# Shaping a minibinder for a PqqD family protein

The target, a PqqD family protein from Eubacteriales: MKLKKEMLTHFMDGSQVMVSTDKDVFSGIVTSNKTAAFIIDCLKEETTPDDIKKAMFDKYDAPMDIISSDVDDVISKLRSIGVIDE

The starting minibinder, 93 residues long: NKKKKKKNKSKYEIYLEDRKDQEGFFGKFFDQSDSFVDKLLEKNPSKYGLEGMSKEEIKKYLSDLWNGLVESIRSGKFDEELYLKLMSILKNQ

In silico complex, binder last:
């Protein structure tokens, strides 16, 4: 899975903004905290939910239950707005 | 790698901080324009520089602001003032 190529991000202090260059792909604004931004950054290259969860664990050393819930939630939201290529 | 400085935050404590804020807006900006514009006109259109504008003019104005933000990110010259203006308007829901 990977973000669609039309997606652009800009990181600023503490949050990330995401938009699309193509309104037919996505016609809105996503703002993300640091954990969601990290997950979105992983999706800039071909990956899997399991590999994203591993990257989160390597970065944060948090319980996998909480990491898995956060990763799955962000992916579900991104799928719901149609910005993921599978 | 244990730290030997005064800063004692574990990776997990950083995780709790980094996830503390909610994710931002998800959704299509245009799908709620009519309802959102009606609320803007009810509250205080002069606050957002919308005074004297028709509903269609406001929709076009908001669309132009959004397109400007996209272009500012695409060009690598992020327009933070434009972003903050859009977010101020969007928070009015």
């Amino acid at each position: 899975m990977k973000l669609k190529k039309e997606m652009l991000t800009h990181f600023m202090d503490g949050s990330q903004v995401m938009v699309s260059t193509d309104k037919d792909v996505f016609s809105g604004i996503v703002t993300s905290n640091k954990t969601a931004a990290f997950i979105i950054d992983c999706l800039k290259e071909e990956t899997t939910p399991d590999d994203i969860k591993k990257a989160m664990f390597d970065k944060y050393d948090a319980p996998m239950d909480i990491i898995s819930s956060d990763v799955d939630d962000v992916i579900s939201k991104l799928r719901s707005i149609g910005v993921i290529d599978e | 790698n244990k730290k030997k400085k005064k800063k004692n935050k574990s990776k997990y404590e950083i995780y709790l901080e980094d996830r503390k804020d909610q994710e931002g807006f998800f959704g299509k900006f245009f799908d709620q324009s009519d309802s959102f514009v009606d609320k803007l006109l009810e509250k205080n259109p002069s606050k957002y520089g919308l005074e004297g504008m028709s509903k269609e003019e406001i929709k076009k104005y908001l669309s132009d602001l959004w397109n400007g933000l996209v272009e500012s990110i695409r060009s690598g010259k992020f327009d933070e003032e434009l972003y903050l203006k859009l977010m101020s308007i969007l928070k009015n829901q």

The target site has a helical region, including T35, Y60 and I66, and a sheet region, including V17, V19 and the strand from G28 to S32. The binder's first helix lies against the helical region, while its third and fourth helices cover the sheet.

Nothing here is measured: every structure and every effect on binding is predicted. Each variant changes the current lead, the best binder so far, and is compared with it.

## The sheet and its borders

Binder F26 touches target V30 and K77, P45 has no stable partner, and F78 touches target H10 and M12. Is the binder predicted to stick better with F to Y at position 26, P to A at position 45 and F to I at position 78?

Prediction: No, binding gets worse. Y26 only grazes target T31, while I78 keeps the same neighbors and A45 stays uninvolved. Altered packing at 26 or 78 could be responsible.

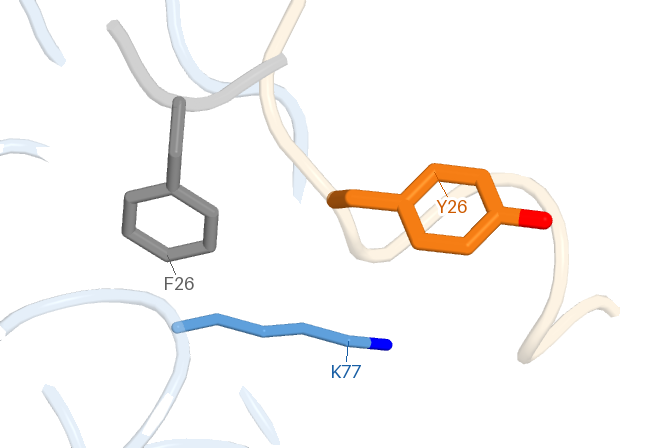
F to Y at position 26 with target K77, the old binder overlaid on the new pose (old side chain gray, new orange, target blue). Here and below, any dashes link polar atoms that lie close in one sampled model; the text counts only contacts that most of the models share.

Near F78, binder Y83 rests on target M12, V17 and T31. How would F to Y at position 78 and Y to E at position 83 change engagement with the target?

Prediction: Engagement weakens. Y78 still meets target H10 and M12, but E83 keeps only target V17, and binder E80 sits near the like-charged target D13. A carboxylate probably suits this largely nonpolar patch poorly.

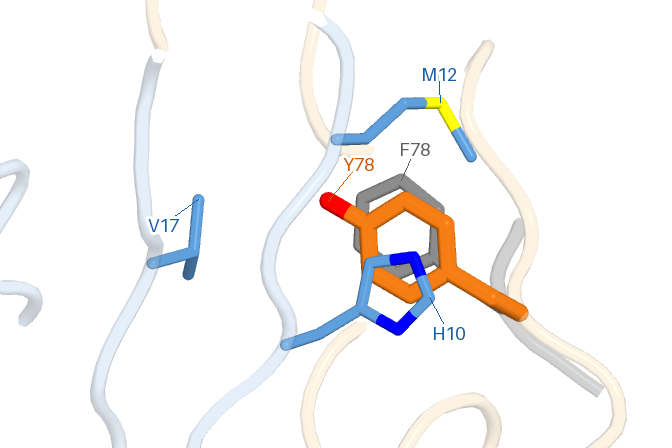
F to Y at position 78, with target H10, M12 and V17.

Binder K11 hydrogen-bonds to the backbone of target D58 and touches target Y60 and D61. F25 makes a backbone hydrogen bond to target T31, and V70 covers target V19 and T21. Is predicted binding better after K to P at position 11, F to D at position 25 and V to L at position 70?

Prediction: No, it's worse. P11 retains only target Y60 and L70 only target T21, though D25 keeps its bond. Proline may also disturb the helix.

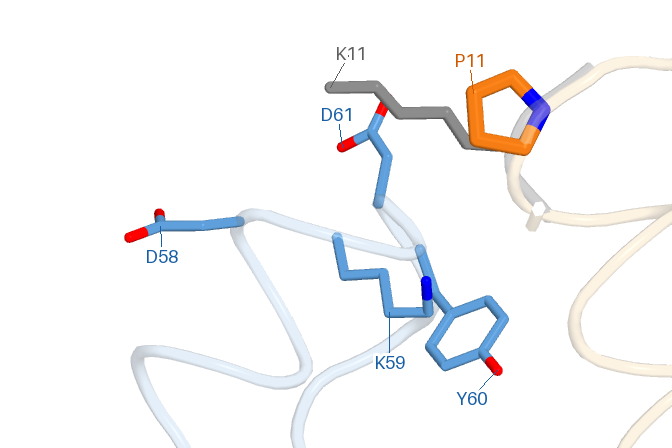
K to P at position 11, with target D58, K59, Y60 and D61.

Binder E23 brushes target T31 and K77, and W66 lies against target K23, S27 and G28. Do E to K at position 23 and W to I at position 66 improve the modelled grip?

Prediction: No, binding stays roughly where it was. Neither new residue holds a contact, but binder F25 reaches target V74, which may compensate.

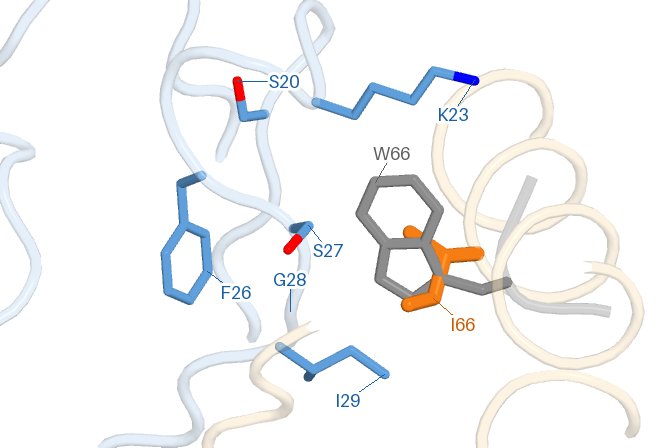
W to I at position 66, with target residues including K23, S27 and G28.

Binder F25 bonds to target T31 through its backbone, and Y83 spans target M12, V17 and T31. How would F to D at position 25 and Y to T at position 83 affect engagement?

Prediction: They weaken it. D25 merely skims target I29, T83 keeps only target M12, and binder I73 loses target V19. Small polar residues probably cannot replace the rings' nonpolar surface.

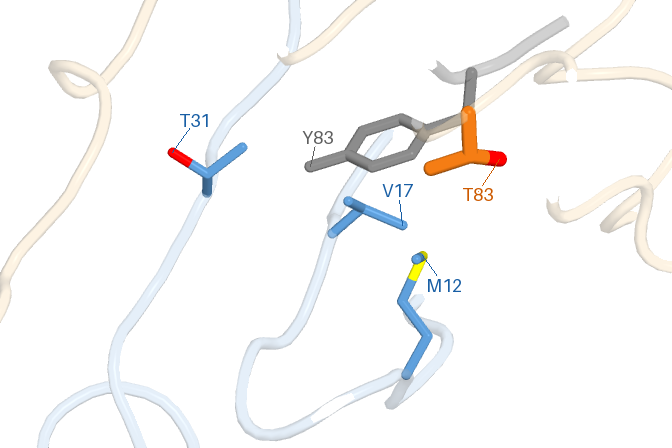
Y to T at position 83, with target M12, V17 and T31.

## Around the binder's first helix

Binder Y15 nestles among target T35, M56, Y60, A62, I66 and I67 and hydrogen-bonds to target D70. K28 grazes target S27 and G28. Is predicted binding better after Y to F at position 15 and K to Y at position 28?

Prediction: Better, yes, and this variant becomes the current lead. F15 keeps only target T35, Y60, A62 and I66, while Y28 forms a backbone hydrogen bond with target I29. Better strand pairing may outweigh the lost contacts, though neither change is tested alone.

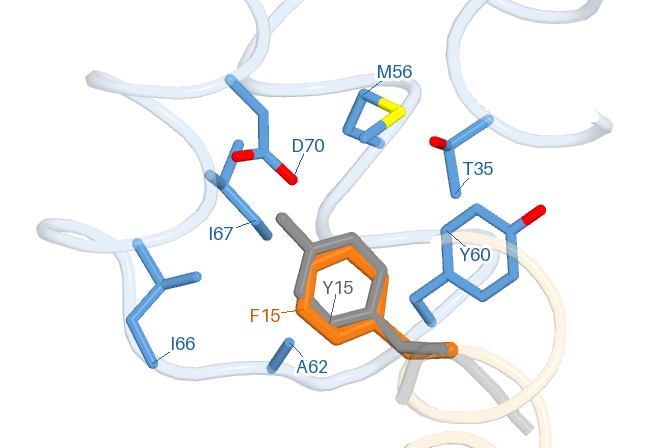
Y to F at position 15, with target residues including T35, Y60, I66 and D70.

Binder F15 now occupies that pocket beside target Y60, and L86 touches target I29. Should the binder be expected to stick better with F to Q at position 15 and L to F at position 86?

Prediction: No, binding gets far worse. F86 still meets target I29, but Q15 has no lasting contact, and binder K11 loses target D58, Y60 and D61. The ring at 15 likely anchors this stretch of helix.

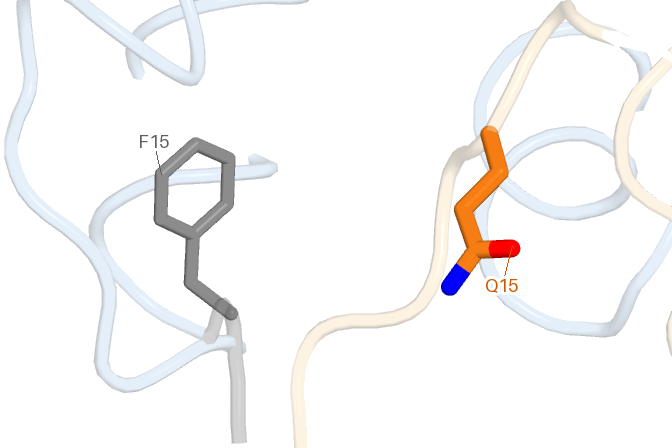
F to Q at position 15, with the old binder overlaid on the new pose and no target residues drawn.

Binder K11 holds target D58, Y60 and D61, while G24 pairs with the backbone of target N33. How would K to F at position 11 and G to T at position 24 change engagement?

Prediction: It weakens. T24 preserves the pairing, and F11 leans on target K59 and Y60. However, the hydrogen bonds from position 11 to target D58 and from binder D18 to target Y60 disappear, a plausible cost.

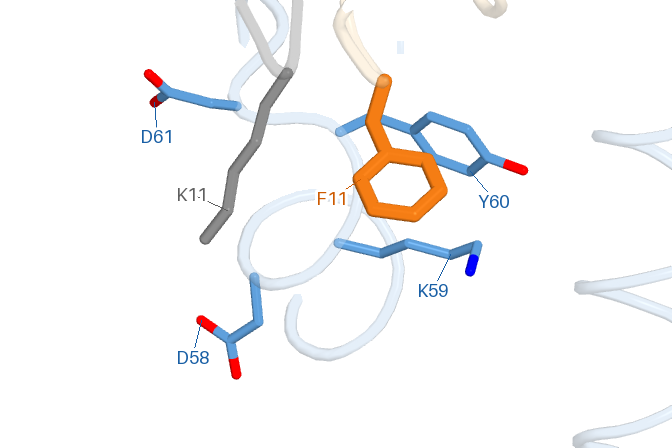
K to F at position 11, with target D58, K59, Y60 and D61.

## The paired strands and their neighbors

Binder E23 brushes target T31, F26 pairs with that residue's backbone, and I73 sits on target L8, H10 and V19. Is predicted binding better after E to K at position 23, F to I at position 26 and I to H at position 73?

Prediction: No, it's far worse. K23 has no stable partner and I26 keeps the pairing. H73 trades target H10 for T9, bonding to its backbone, and binder F78 loses target M12. Polar histidine may unsettle this hydrophobic cluster, but its effect is not isolated.

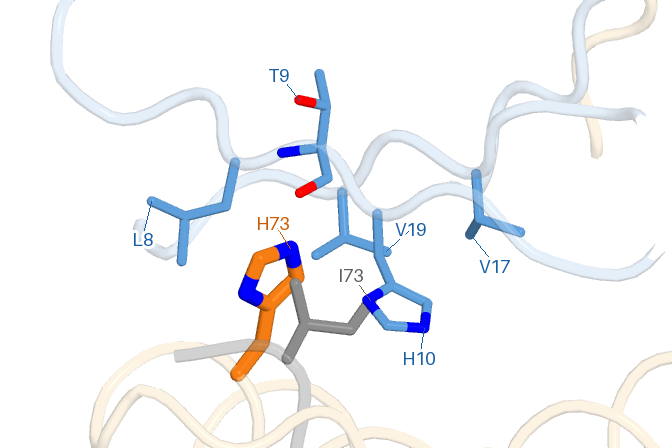
I to H at position 73, with target L8, T9, H10, V17 and V19.

Binder F25 now contacts target V30, I40, V74, K77 and L78, while G27 skims target I29 and V30. Do F to M at position 25 and G to A at position 27 improve the modelled grip?

Prediction: Yes, binding improves, and both changes carry forward. M25 touches target V30, K77 and L78, binder A27 and F29 reach target I81, and Y28 adds target T31. A flexible chain and an extra methyl may help the strand settle.

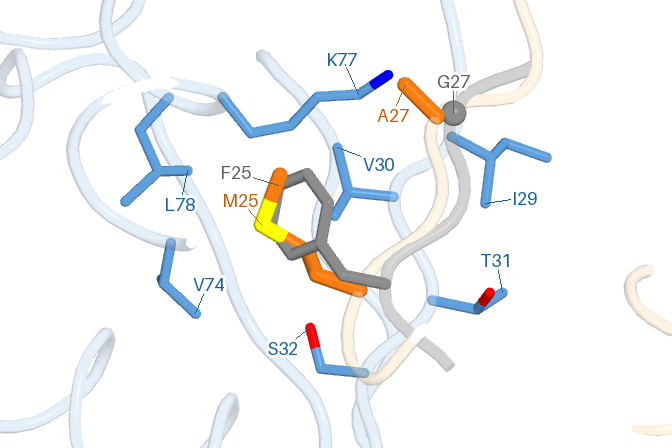
F to M at position 25 and G to A at position 27, with target residues including V30, K77 and L78.

Binder M25 lies against target V30, K77 and L78, F26 pairs with target T31, and M87 touches target I29. How would M to V at position 25, F to E at position 26 and M to L at position 87 affect engagement?

Prediction: They strengthen it, making this variant the current lead. V25 meets target V74 and K77, E26 keeps the backbone bond, and L87 reaches target T31. Binder L69 also gains target V19, and R74 gains target T21. Valine's preference for strands may contribute.

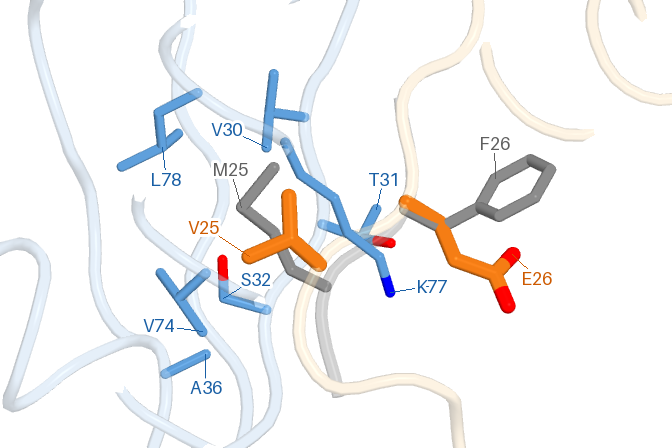
M to V at position 25 and F to E at position 26, with target residues including T31, V74 and K77.

Binder D21 has no stable partner, and F30 both touches target S27 and pairs with its backbone. Is predicted binding better after D to T at position 21 and F to L at position 30?

Prediction: Not better; about the same, so the current lead stays. T21 grazes target N33, and L30 keeps the same interactions, suggesting they need no ring.

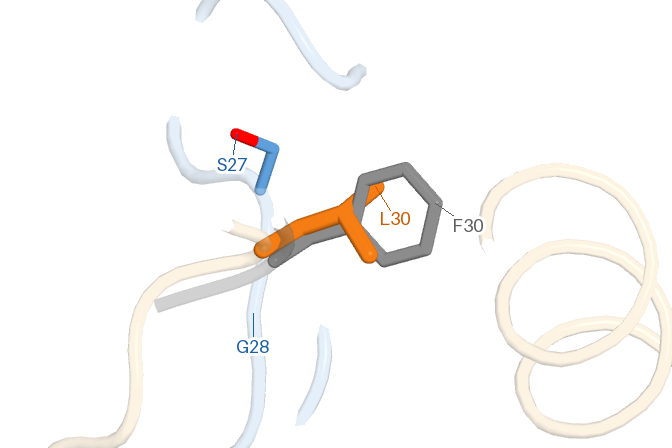
F to L at position 30, with target S27 and G28.

## The binder's third helix on the sheet

Binder Q22 brushes target N33, and I73 covers target L8, H10 and V19. Is the binder predicted to stick better with Q to G at position 22 and I to V at position 73?

Prediction: No, binding stays roughly level. G22 holds no contact, and V73 keeps target L8 and V19, which is apparently enough.

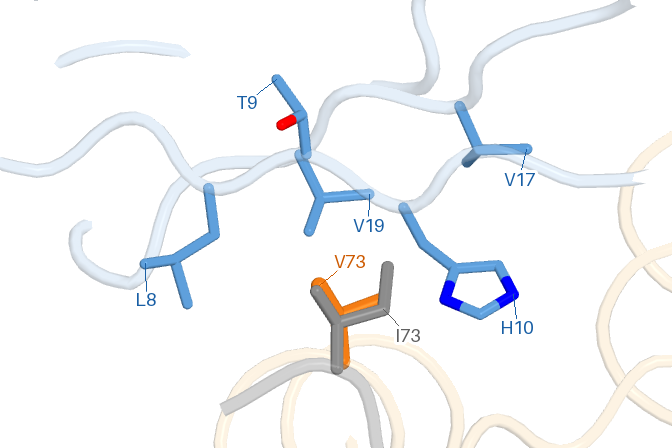
I to V at position 73, with target L8, T9, H10, V17 and V19.

Binder L69 touches target V19 and I29, and L87 touches target T31. How would L to W at position 69 and L to I at position 87 change engagement?

Prediction: Engagement weakens. W69 keeps the same partners and I87 moves to target I29, but binder W66 and V70 lose target V19, and V70 also loses target T21. The bulky indole may push its neighbors off the sheet.

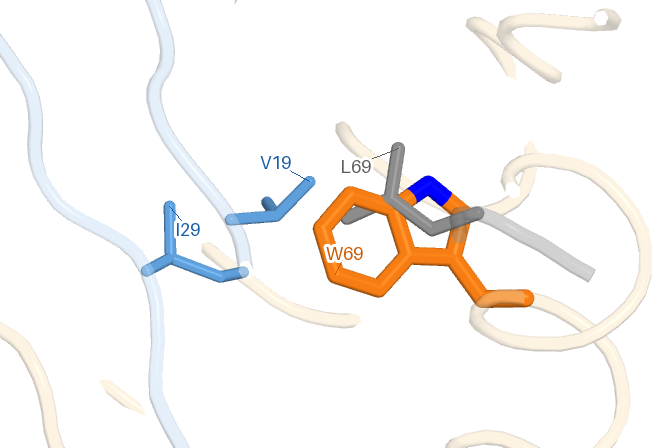
L to W at position 69, with target V19 and I29.

Binder E23 now lacks a stable partner, while V70 rests on target V19 and T21. Is predicted binding better after E to T at position 23 and V to N at position 70?

Prediction: No, it's worse. T23 stays uninvolved and N70 only skims target S20. Binder W66 and L69 lose target V19, and I73 loses target H10. The polar amide probably loosens packing along this helix.

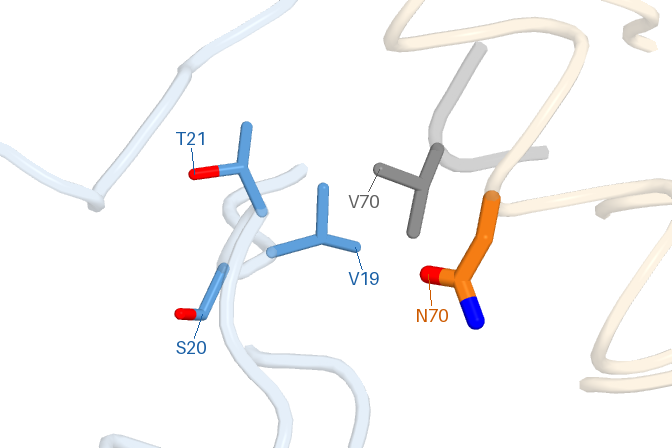
V to N at position 70, with target V19, S20 and T21.

Binder K20 grazes target N33, and I73 still covers target L8, H10 and V19. Do K to S at position 20 and I to V at position 73 improve the modelled grip?

Prediction: No, binding is about the same, and the current lead stays. S20 holds no contact, V73 keeps target L8 and V19, and binder F78 gains target V17. Valine again seems an adequate substitute.

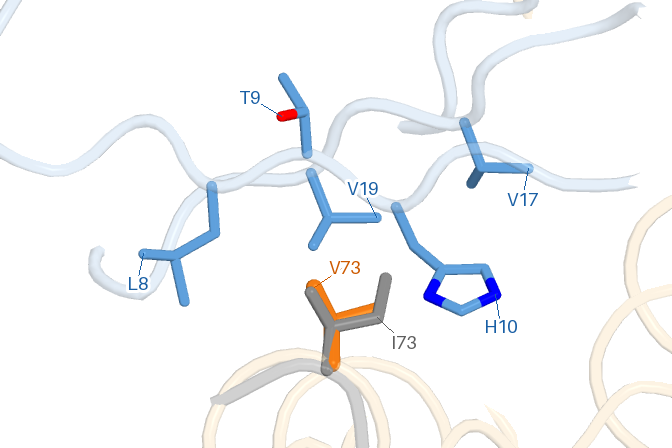
I to V at position 73, beside target L8, T9, H10, V17 and V19.

## The whole interface

The best design carries F15, V25, E26, A27, Y28 and L87. It is predicted to bind far better than the start, with a confidently modelled interface.

Its sequence: NKKKKKKNKSKYEIFLEDRKDQEGVEAYFFDQSDSFVDKLLEKNPSKYGLEGMSKEEIKKYLSDLWNGLVESIRSGKFDEELYLKLLSILKNQ

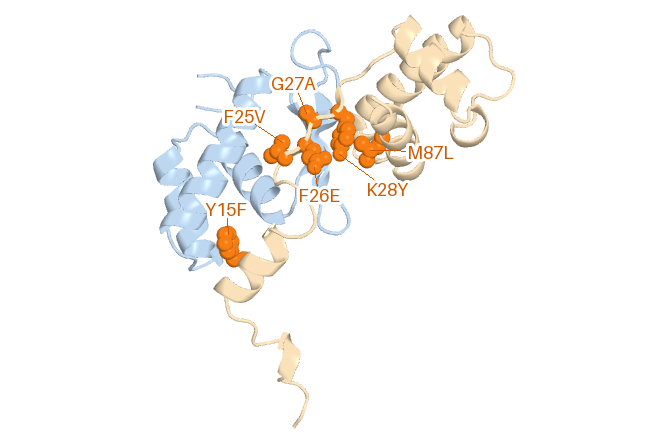
The whole final complex, target pale blue and binder pale orange, with side chains that differ from the start as orange spheres.

What does this target want? Because changes always come in groups, preferences at single positions are inferences. On the binder's first helix, the predictions favor an aromatic ring at 15 beside target Y60, flanked by the hydrogen bonds of K11 and D18 and a salt bridge from R19 to target D70. They disfavor glutamine at 15 and proline or phenylalanine at 11.

Along the binder's strand, they favor backbone pairing from positions 24, 26, 28 and 30 to target N33, T31, I29 and S27. In between, position 25 suits a nonpolar residue such as valine rather than aspartate, and 27 suits an alanine facing target I81.

Over the target's sheet, they favor medium-sized aliphatic side chains at binder positions 69, 70, 73 and 87, with rings at 78 and 83. The changes they suggest avoiding here are extra bulk at 69 or 70, polar residues at 70 or 73, and a small polar or acidic residue at 83.